A nanobody against a Bradyrhizobium antibiotic biosynthesis monooxygenase

The site on this Bradyrhizobium antibiotic biosynthesis monooxygenase posed a problem of mixed chemistry. Its helices and adjoining loop set acidic and basic side chains among valine, tyrosine, methionine and proline, so a binder had to cover nonpolar surface while compensating charged groups for the water they lost. All structures and binding effects described here were predicted by computation, and none was measured in a laboratory.

Target sequence: MIYVIATTPMKPENRDDFIKGHKACTAETLKEKGCLSYDGHVSVNNPNQYVVVERWETREDLNAHGRAPHMKVWREYSSQMKTAPTVIEIISDGKVERL

Starting nanobody: QVQLQESGGGLVQPGSSLRLSCAASGFTFDKYNMHWVRQAPGKGPEWVSIITYEGKLKNYATSVKGRFSISRDNPSKTLYLQMNSLRPEDSAVYYCARLADDGGYDGDRYGLKFYRGQGTQVTVSS

The predicted pose of the binder on its target:
């Protein structure tokens, strides 16, 4: 099980277009092998901060996602809508406990 | 041998409209996102707009949003920029552009590299 947290500071003027593009990216990502969940969130306390929380079955599935055509489209589309680079955190060795 | 040829520029008064065209050849046009970039004298290049390869998603620089409209016709391999309510600060050489290489996850840290044409001059003055 691989967890990913991808955090992007959106430009305020591009917020709606960023979200629209990411919804299209999400629709394709949910079809990928090993995608267990994939969803974007806008921070309540910072409405220009966009956080994608992802779960992948294997690291190989995550690596294939990074090379997917819709991800290349997404990176190109979103590249001018950020105030700083996207920070990607990959969690691979954690045991998950549900309470 | 990516080839891009821009046309439709000219000298116009403030508040006028122009429609730029870009003829593309040498690549599978409907598999690539397309951009407009402009460069004013003495300034660096300024990104203007993107349209995705299927034409469904569009975005614009803040300076032109609401005034400019990007579109494409994939059967004719043509990219367009409709420019309305033109201002003197829109005066520039306009280029259509296609991404030459994306840096994968690292692309955010470096400027995107583009193929572009010769450009078309837009001059907005009284």
């Amino acid at each position: 099980m691989i967890y990913v947290i991808a955090t992007t500071p959106m430009k305020p003027e591009n917020r709606d277009d960023f979200i629209k593009g990411h919804k299209a990216c999400t629709a394709e990502t949910l079809k990928e092998k090993g995608c267990l969940s994939y969803d974007g969130h806008v921070s309540v306390n910072n409405p220009n901060q966009y956080v994608v929380v992802e779960r992948w079955e294997t690291r190989e599935d995550l690596n294939a996602h990074g090379r997917a055509p819709h991800m290349k489209v997404w990176r190109e589309y979103s590249s001018q809508m950020k105030t700083a680079p996207t920070v990607i955190e990959i969690i691979s060795d954690g045991k998950v406990e549900r309470l | 041998q990516v080839q891009l040829q821009e046309s439709g520029g000219g000298l116009v008064q403030p508040g006028s409209s122009l429609r730029l065209s870009c003829a593309a050849s040498g690549f599978t046009f409907d598999k690539y996102n397309m951009h407009w970039v402009r460069q004013a004298p003495g300034k660096g290049p300024e990104w203007v707009s993107i349209i995705t390869y299927e034409g469904k998603l569009k975005n614009y620089a803040t300076s032109v949003k609401g005034r400019f409209s990007i579109s494409r016709d994939n059967p004719s391999k043509t990219l367009y920029l409709q420019m309305n309510s033109l201002r003197p600060e829109d005066s520039a050489v306009y280029y259509c552009a296609r991404l030459a290489d994306d840096g994968g996850y690292d692309g955010d840290r470096y400027g995107l590299k583009f193929y572009r044409g010769q450009g078309t001059q837009v001059t907005v003055s009284s």

Residues are numbered sequentially along each chain, without an antibody numbering scheme. Each mutant was built on and compared with the current lead, initially the starting nanobody.

The first substitution, R109P, replaced a CDR3 arginine that had no steady contact with the target. Predicted affinity fell. The mutant could not be placed reliably, so contacts offered no explanation.

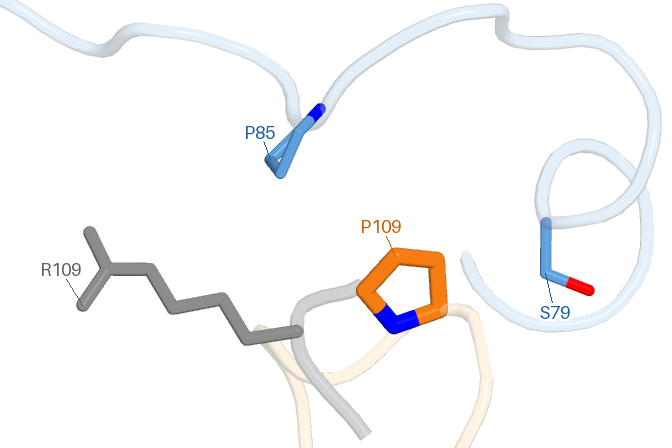
R109P laid onto the earlier pose, with the old side chain gray, the new one orange and target residues S79 and P85 blue. In every panel, a dashed line is a polar contact in that particular model; a bond that most other predictions lack is treated as absent in the text.

K58L and Y105N came together. In CDR2, K58 had made a backbone hydrogen bond to target Y77, while Y105 in CDR3 had rested against target G66 and I88. Predicted affinity was essentially unchanged, and the current lead stayed. L58 only grazed target D17 and Y77, and N105 brushed target R75, suggesting that neither original side chain was essential.

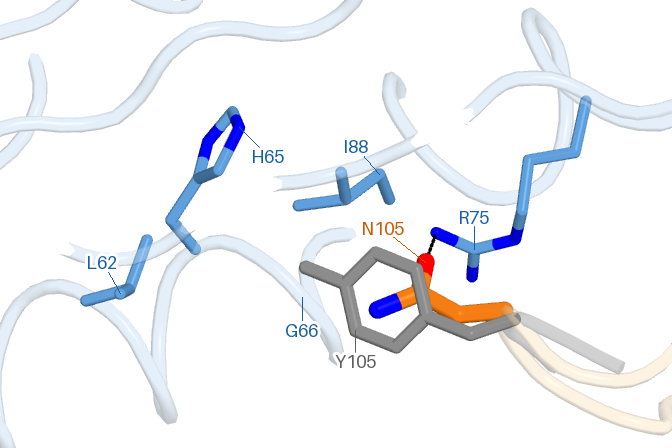
Y105N with target L62, H65, G66, R75 and I88.

H35Y altered a CDR1 histidine that lay against target E76 and hydrogen-bonded to it. The substitution was predicted to impair binding severely. No dependable complex emerged; tyrosine was probably too long for the space beside the glutamate.

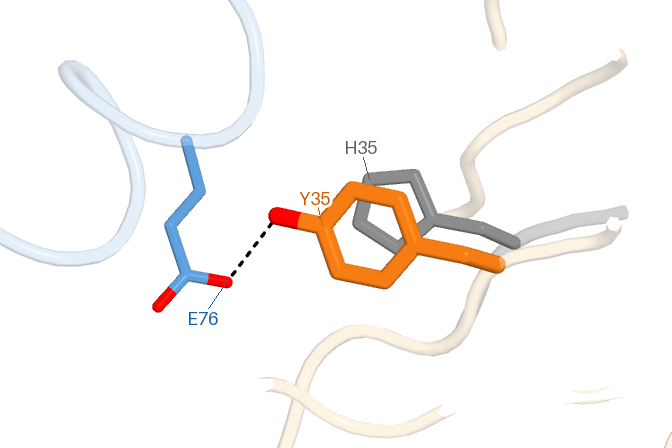
H35Y beside target E76.

In CDR2, N59R replaced an asparagine that hydrogen-bonded to target N14 and touched D17, Y77 and M81. Predicted affinity fell sharply. The binding geometry was uncertain, but a long, charged side chain may have fitted poorly among so many neighbors.

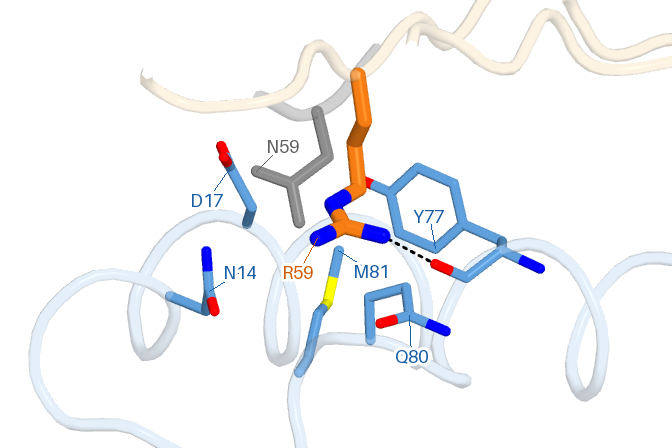
N59R among target N14, D17, Y77, Q80 and M81.

The next mutant combined N33Y and Y53A. N33 had been the other CDR1 hydrogen-bond partner of target E76, and Y53 in CDR2 had covered target V73. The pair was predicted to impair binding greatly, and gave no trustworthy pose. Crowding at the glutamate or lost cover over the valine could have been responsible.

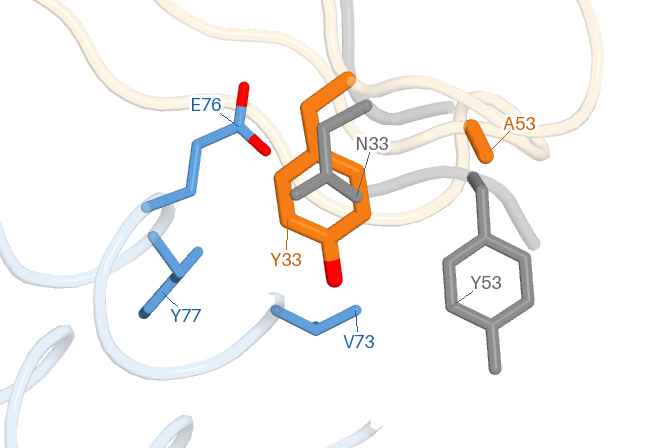
N33Y and Y53A with target V73, E76 and Y77.

R109Y put an aromatic ring in place of the CDR3 arginine that lacked a steady partner. Predicted affinity fell, and the placement was unresolved. Since tyrosine and proline both did worse, the cause seemed to go beyond proline's backbone constraint.

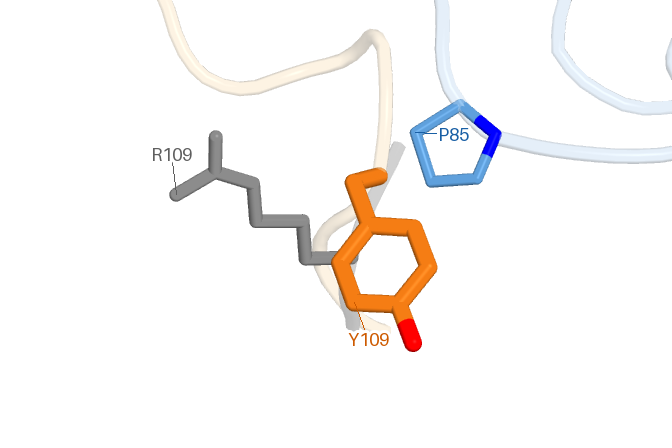
R109Y near target P85.

L99V shortened a CDR3 residue lying against target E76, while G107Y added a side chain where glycine had made no lasting contact. Together they were predicted to improve binding, and this mutant became the current lead. V99 still touched E76, and Y107 lay against target R75 and E76, although binder G104 lost its backbone hydrogen bond to R75 and binder Y105 left target G66. The new ring plausibly helped by covering the nonpolar stems of the charged residues, but neither substitution was made alone.

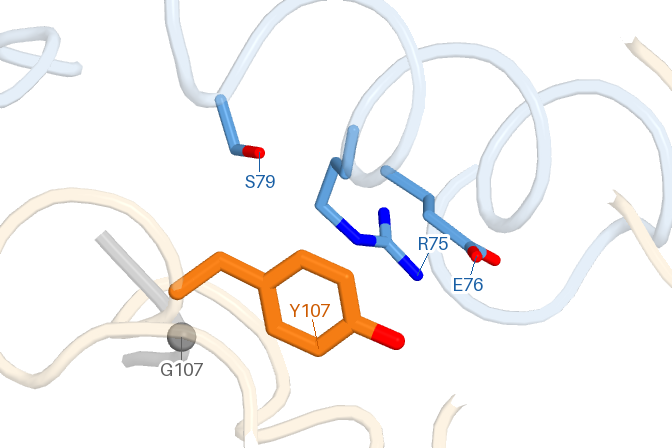
G107Y with target R75, E76 and S79.

D108Y replaced a CDR3 aspartate that formed a salt bridge with target K82, touched P85 and hydrogen-bonded to the backbone of T86. Predicted affinity fell. The nanobody shifted, with Y108 meeting target I88 and binder D102 pairing with target R75. These contacts apparently did not repay the loss of a carboxylate suited to both a lysine and a backbone amide.

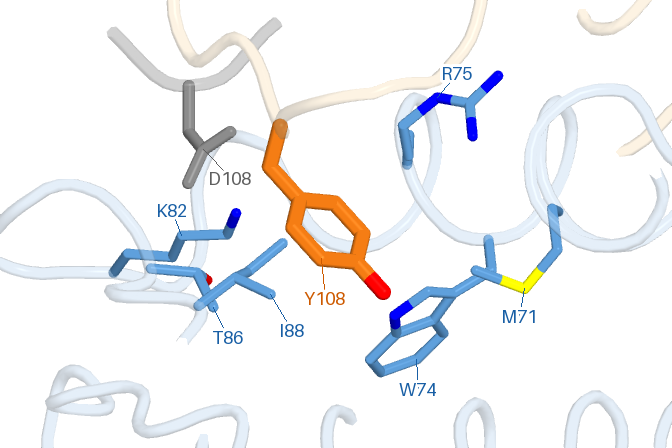
D108Y, with the old binder laid onto the new pose, near target residues including R75, K82, T86 and I88.

V99P and R109P introduced prolines into CDR3, where in the current lead V99 touched target E76 and R109 touched target P85. There was a large fall in predicted affinity. No reliable arrangement was found, perhaps because the prolines restricted the loop to unsuitable shapes.

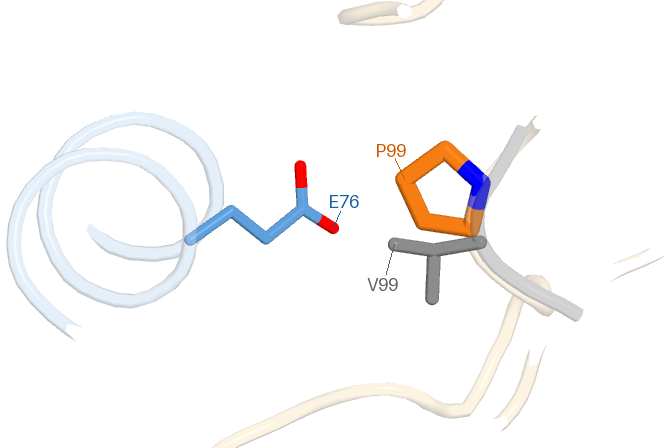
V99P beside target E76.

L57V trimmed a CDR2 leucine spanning target K20, G21 and Y77, and V99M lengthened the residue against target E76. This combination was predicted to impair binding badly. With the complex poorly defined, lost reach at 57 and crowding at 99 both remained possible causes.

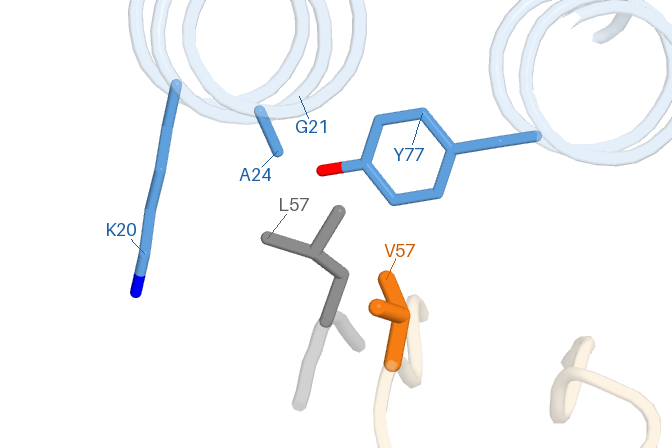
L57V with target K20, G21, A24 and Y77.

Y53L and N59D changed the CDR2 tyrosine on target V73 and the asparagine against target D17, Y77 and M81. Predicted affinity fell steeply, and no convincing pose resulted. A new carboxylate near D17 may have been repelled, though losing the ring at 53 could also have mattered.

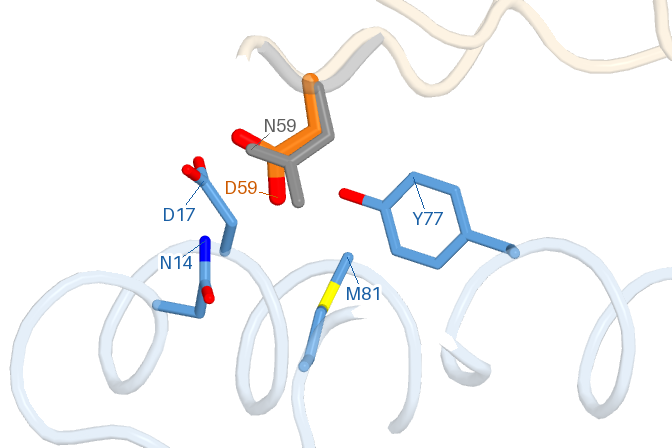
N59D laid onto the earlier pose, with target N14, D17, Y77 and M81.

In CDR3, D106W replaced a residue with no steady partner, and L112T one that skimmed target S79 and Q80. The pair was predicted to impair binding. W106 reached target N63 and G66, while T112 made no lasting contact. The added surface seemingly did not offset the cost of losing the aspartate, the leucine or both.

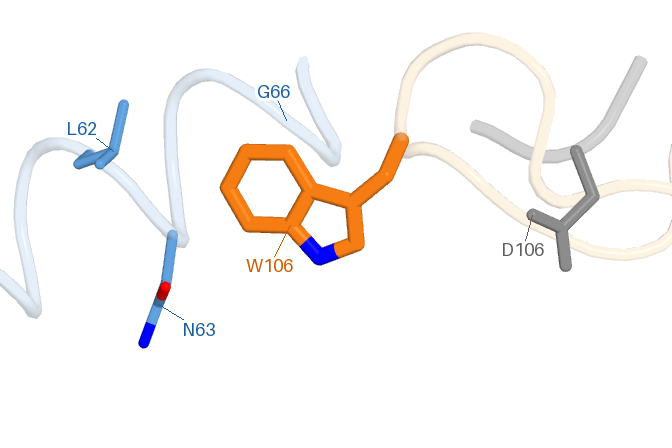
D106W near target L62, N63 and G66, with the old binder laid onto the new pose.

G104P replaced a CDR3 glycine that only brushed target R75. Predicted affinity rose markedly, making this mutant the current lead. P104 had no steady target contact, and binder N59 lost its packing against target D17, so contacts did not explain the gain. Proline may have held the loop nearer its bound shape, lowering the cost of ordering it.

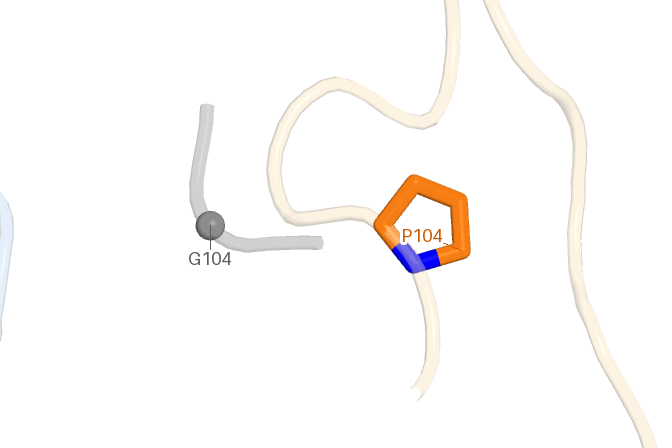
G104P, with the old binder laid onto the new pose and no target residue close enough to draw.

R109V put a short, branched side chain in place of the arginine, which had no steady target contact in this lead. Predicted affinity fell sharply. V109 touched target K82 and binder D102 paired with target K72, but binder D108 lost its salt bridge to K82 and its packing there and on target P85. Arginine may therefore have supported the loop around D108, which would also fit the proline and tyrosine results.

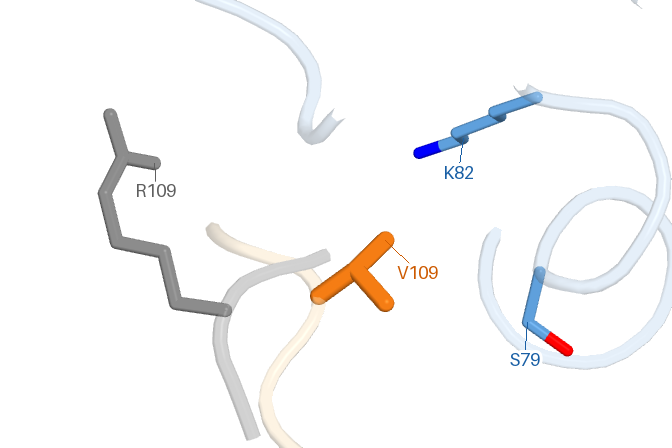
R109V with target S79 and K82, the old binder laid onto the new pose.

K58E reversed the charge of the residue whose backbone bonded to target Y77, and L112Q replaced a leucine grazing target E76, S79 and Q80. They were predicted to impair binding severely. E58 kept the bond, and Q112 lightly touched target R75, E76 and S79. Binder Y107 left target E76 and met I88, binder Y110 reached target A84 and P85, and binder D108 lost packing against target K82. This rearrangement suggested a disturbed CDR3, although the charge reversal could have contributed.

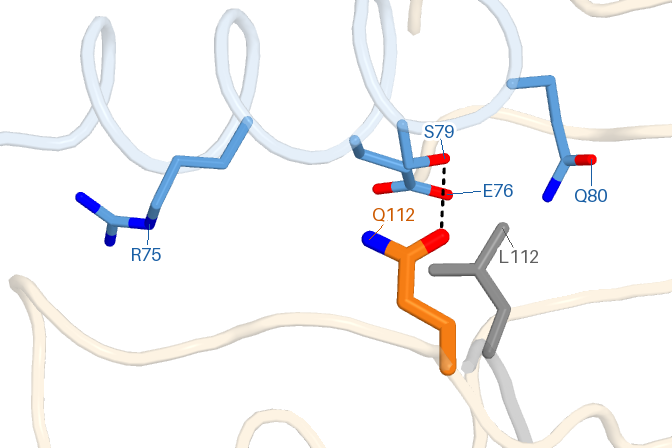
L112Q with target R75, E76, S79 and Q80.

H35N shortened a hydrogen-bond partner of target E76, and K58Q again changed the residue bonded through its backbone to target Y77. Predicted affinity fell. Q58 kept its bond, but N35 made no steady contact. Binder N33 lost packing on E76 and bonded to the backbone of target V73, while binder L57 left target G21 and binder N59 gained contact with Y77. Asparagine was probably too short at 35, though its effect was not isolated.

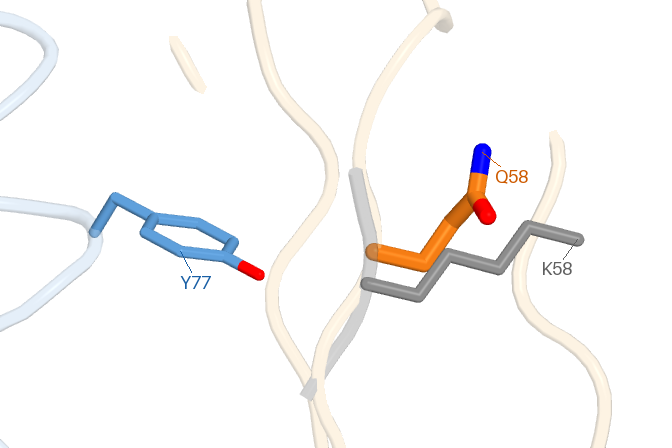
K58Q beside target Y77.

D108L and R109E replaced the aspartate engaging target K82, P85 and T86 and its unpartnered arginine neighbor. A steep fall in predicted affinity followed. E109 took over the salt bridge to K82, but L108 held no steady contact. Binder Y107 left target E76, while binder N59 and Y110 gained contact with target D17 and P85, respectively. Pairing with the lysine was apparently insufficient without the original loop geometry and backbone hydrogen bond.

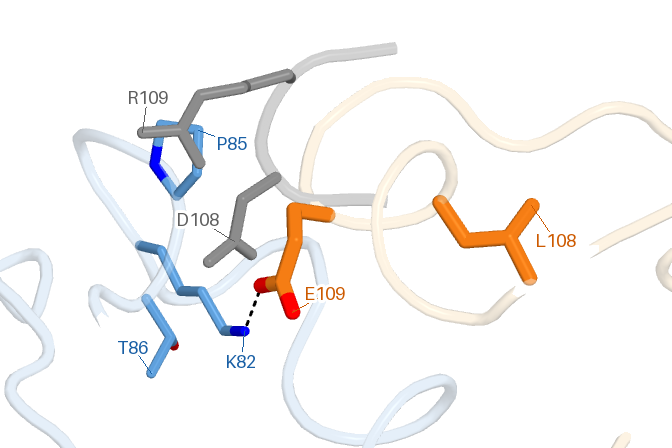
D108L and R109E with target K82, P85 and T86, the old binder laid onto the new pose.

Y107D exchanged the ring lying across target R75, E76 and S79 for a carboxylate. It was predicted to impair binding greatly. D107 scarcely reached R75, and binder D108 lost its hold on target K82 and T86. The tyrosine likely both covered the helix and positioned its neighbor, whereas aspartate risked repulsion from E76.

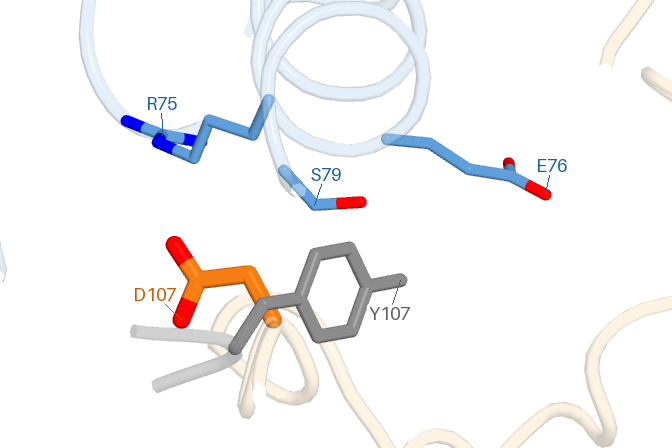
Y107D with target R75, E76 and S79.

The best design of the series carried L99V, G107Y and G104P. Its predicted binding was far better than that of the starting nanobody, and its interface was modelled with moderate confidence.

Best design: QVQLQESGGGLVQPGSSLRLSCAASGFTFDKYNMHWVRQAPGKGPEWVSIITYEGKLKNYATSVKGRFSISRDNPSKTLYLQMNSLRPEDSAVYYCARVADDGPYDYDRYGLKFYRGQGTQVTVSS

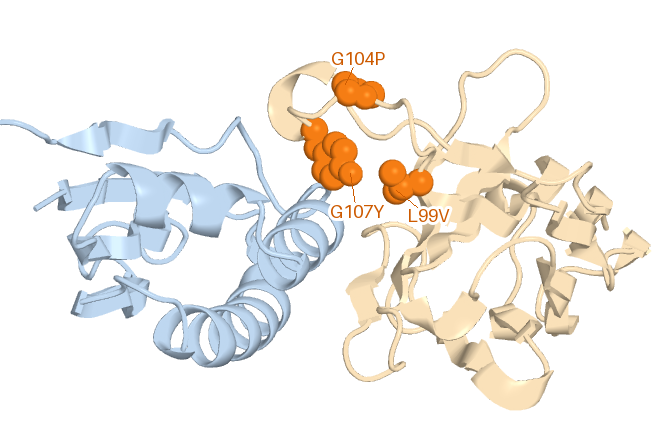
The whole final complex, with the target pale blue, the binder pale orange and the side chains changed by L99V, G104P and G107Y as orange spheres.

The predictions favored a binder that surrounded target E76 with hydrogen-bond donors of suitable length, N33 and H35, a compact aliphatic residue at 99 and an aromatic ring at 107. In CDR2 they favored tyrosine at 53 over target V73, leucine at 57 against target K20, G21 and Y77, and a small neutral amide at 59 by target N14, though the evidence for 33, 53, 57 and 99 came only from paired substitutions. Framework residues W47, T62 and K65 also met the target but were never varied.

In CDR3, the predictions favored aspartate at 108 for target K82 and the T86 backbone, with proline at 104 and arginine at 109, both probably acting through loop shape. They argued against bulky residues at 33 and 35, charge at 59, an acid at 107, and treating a loop residue as free to change merely because it made little contact with the target.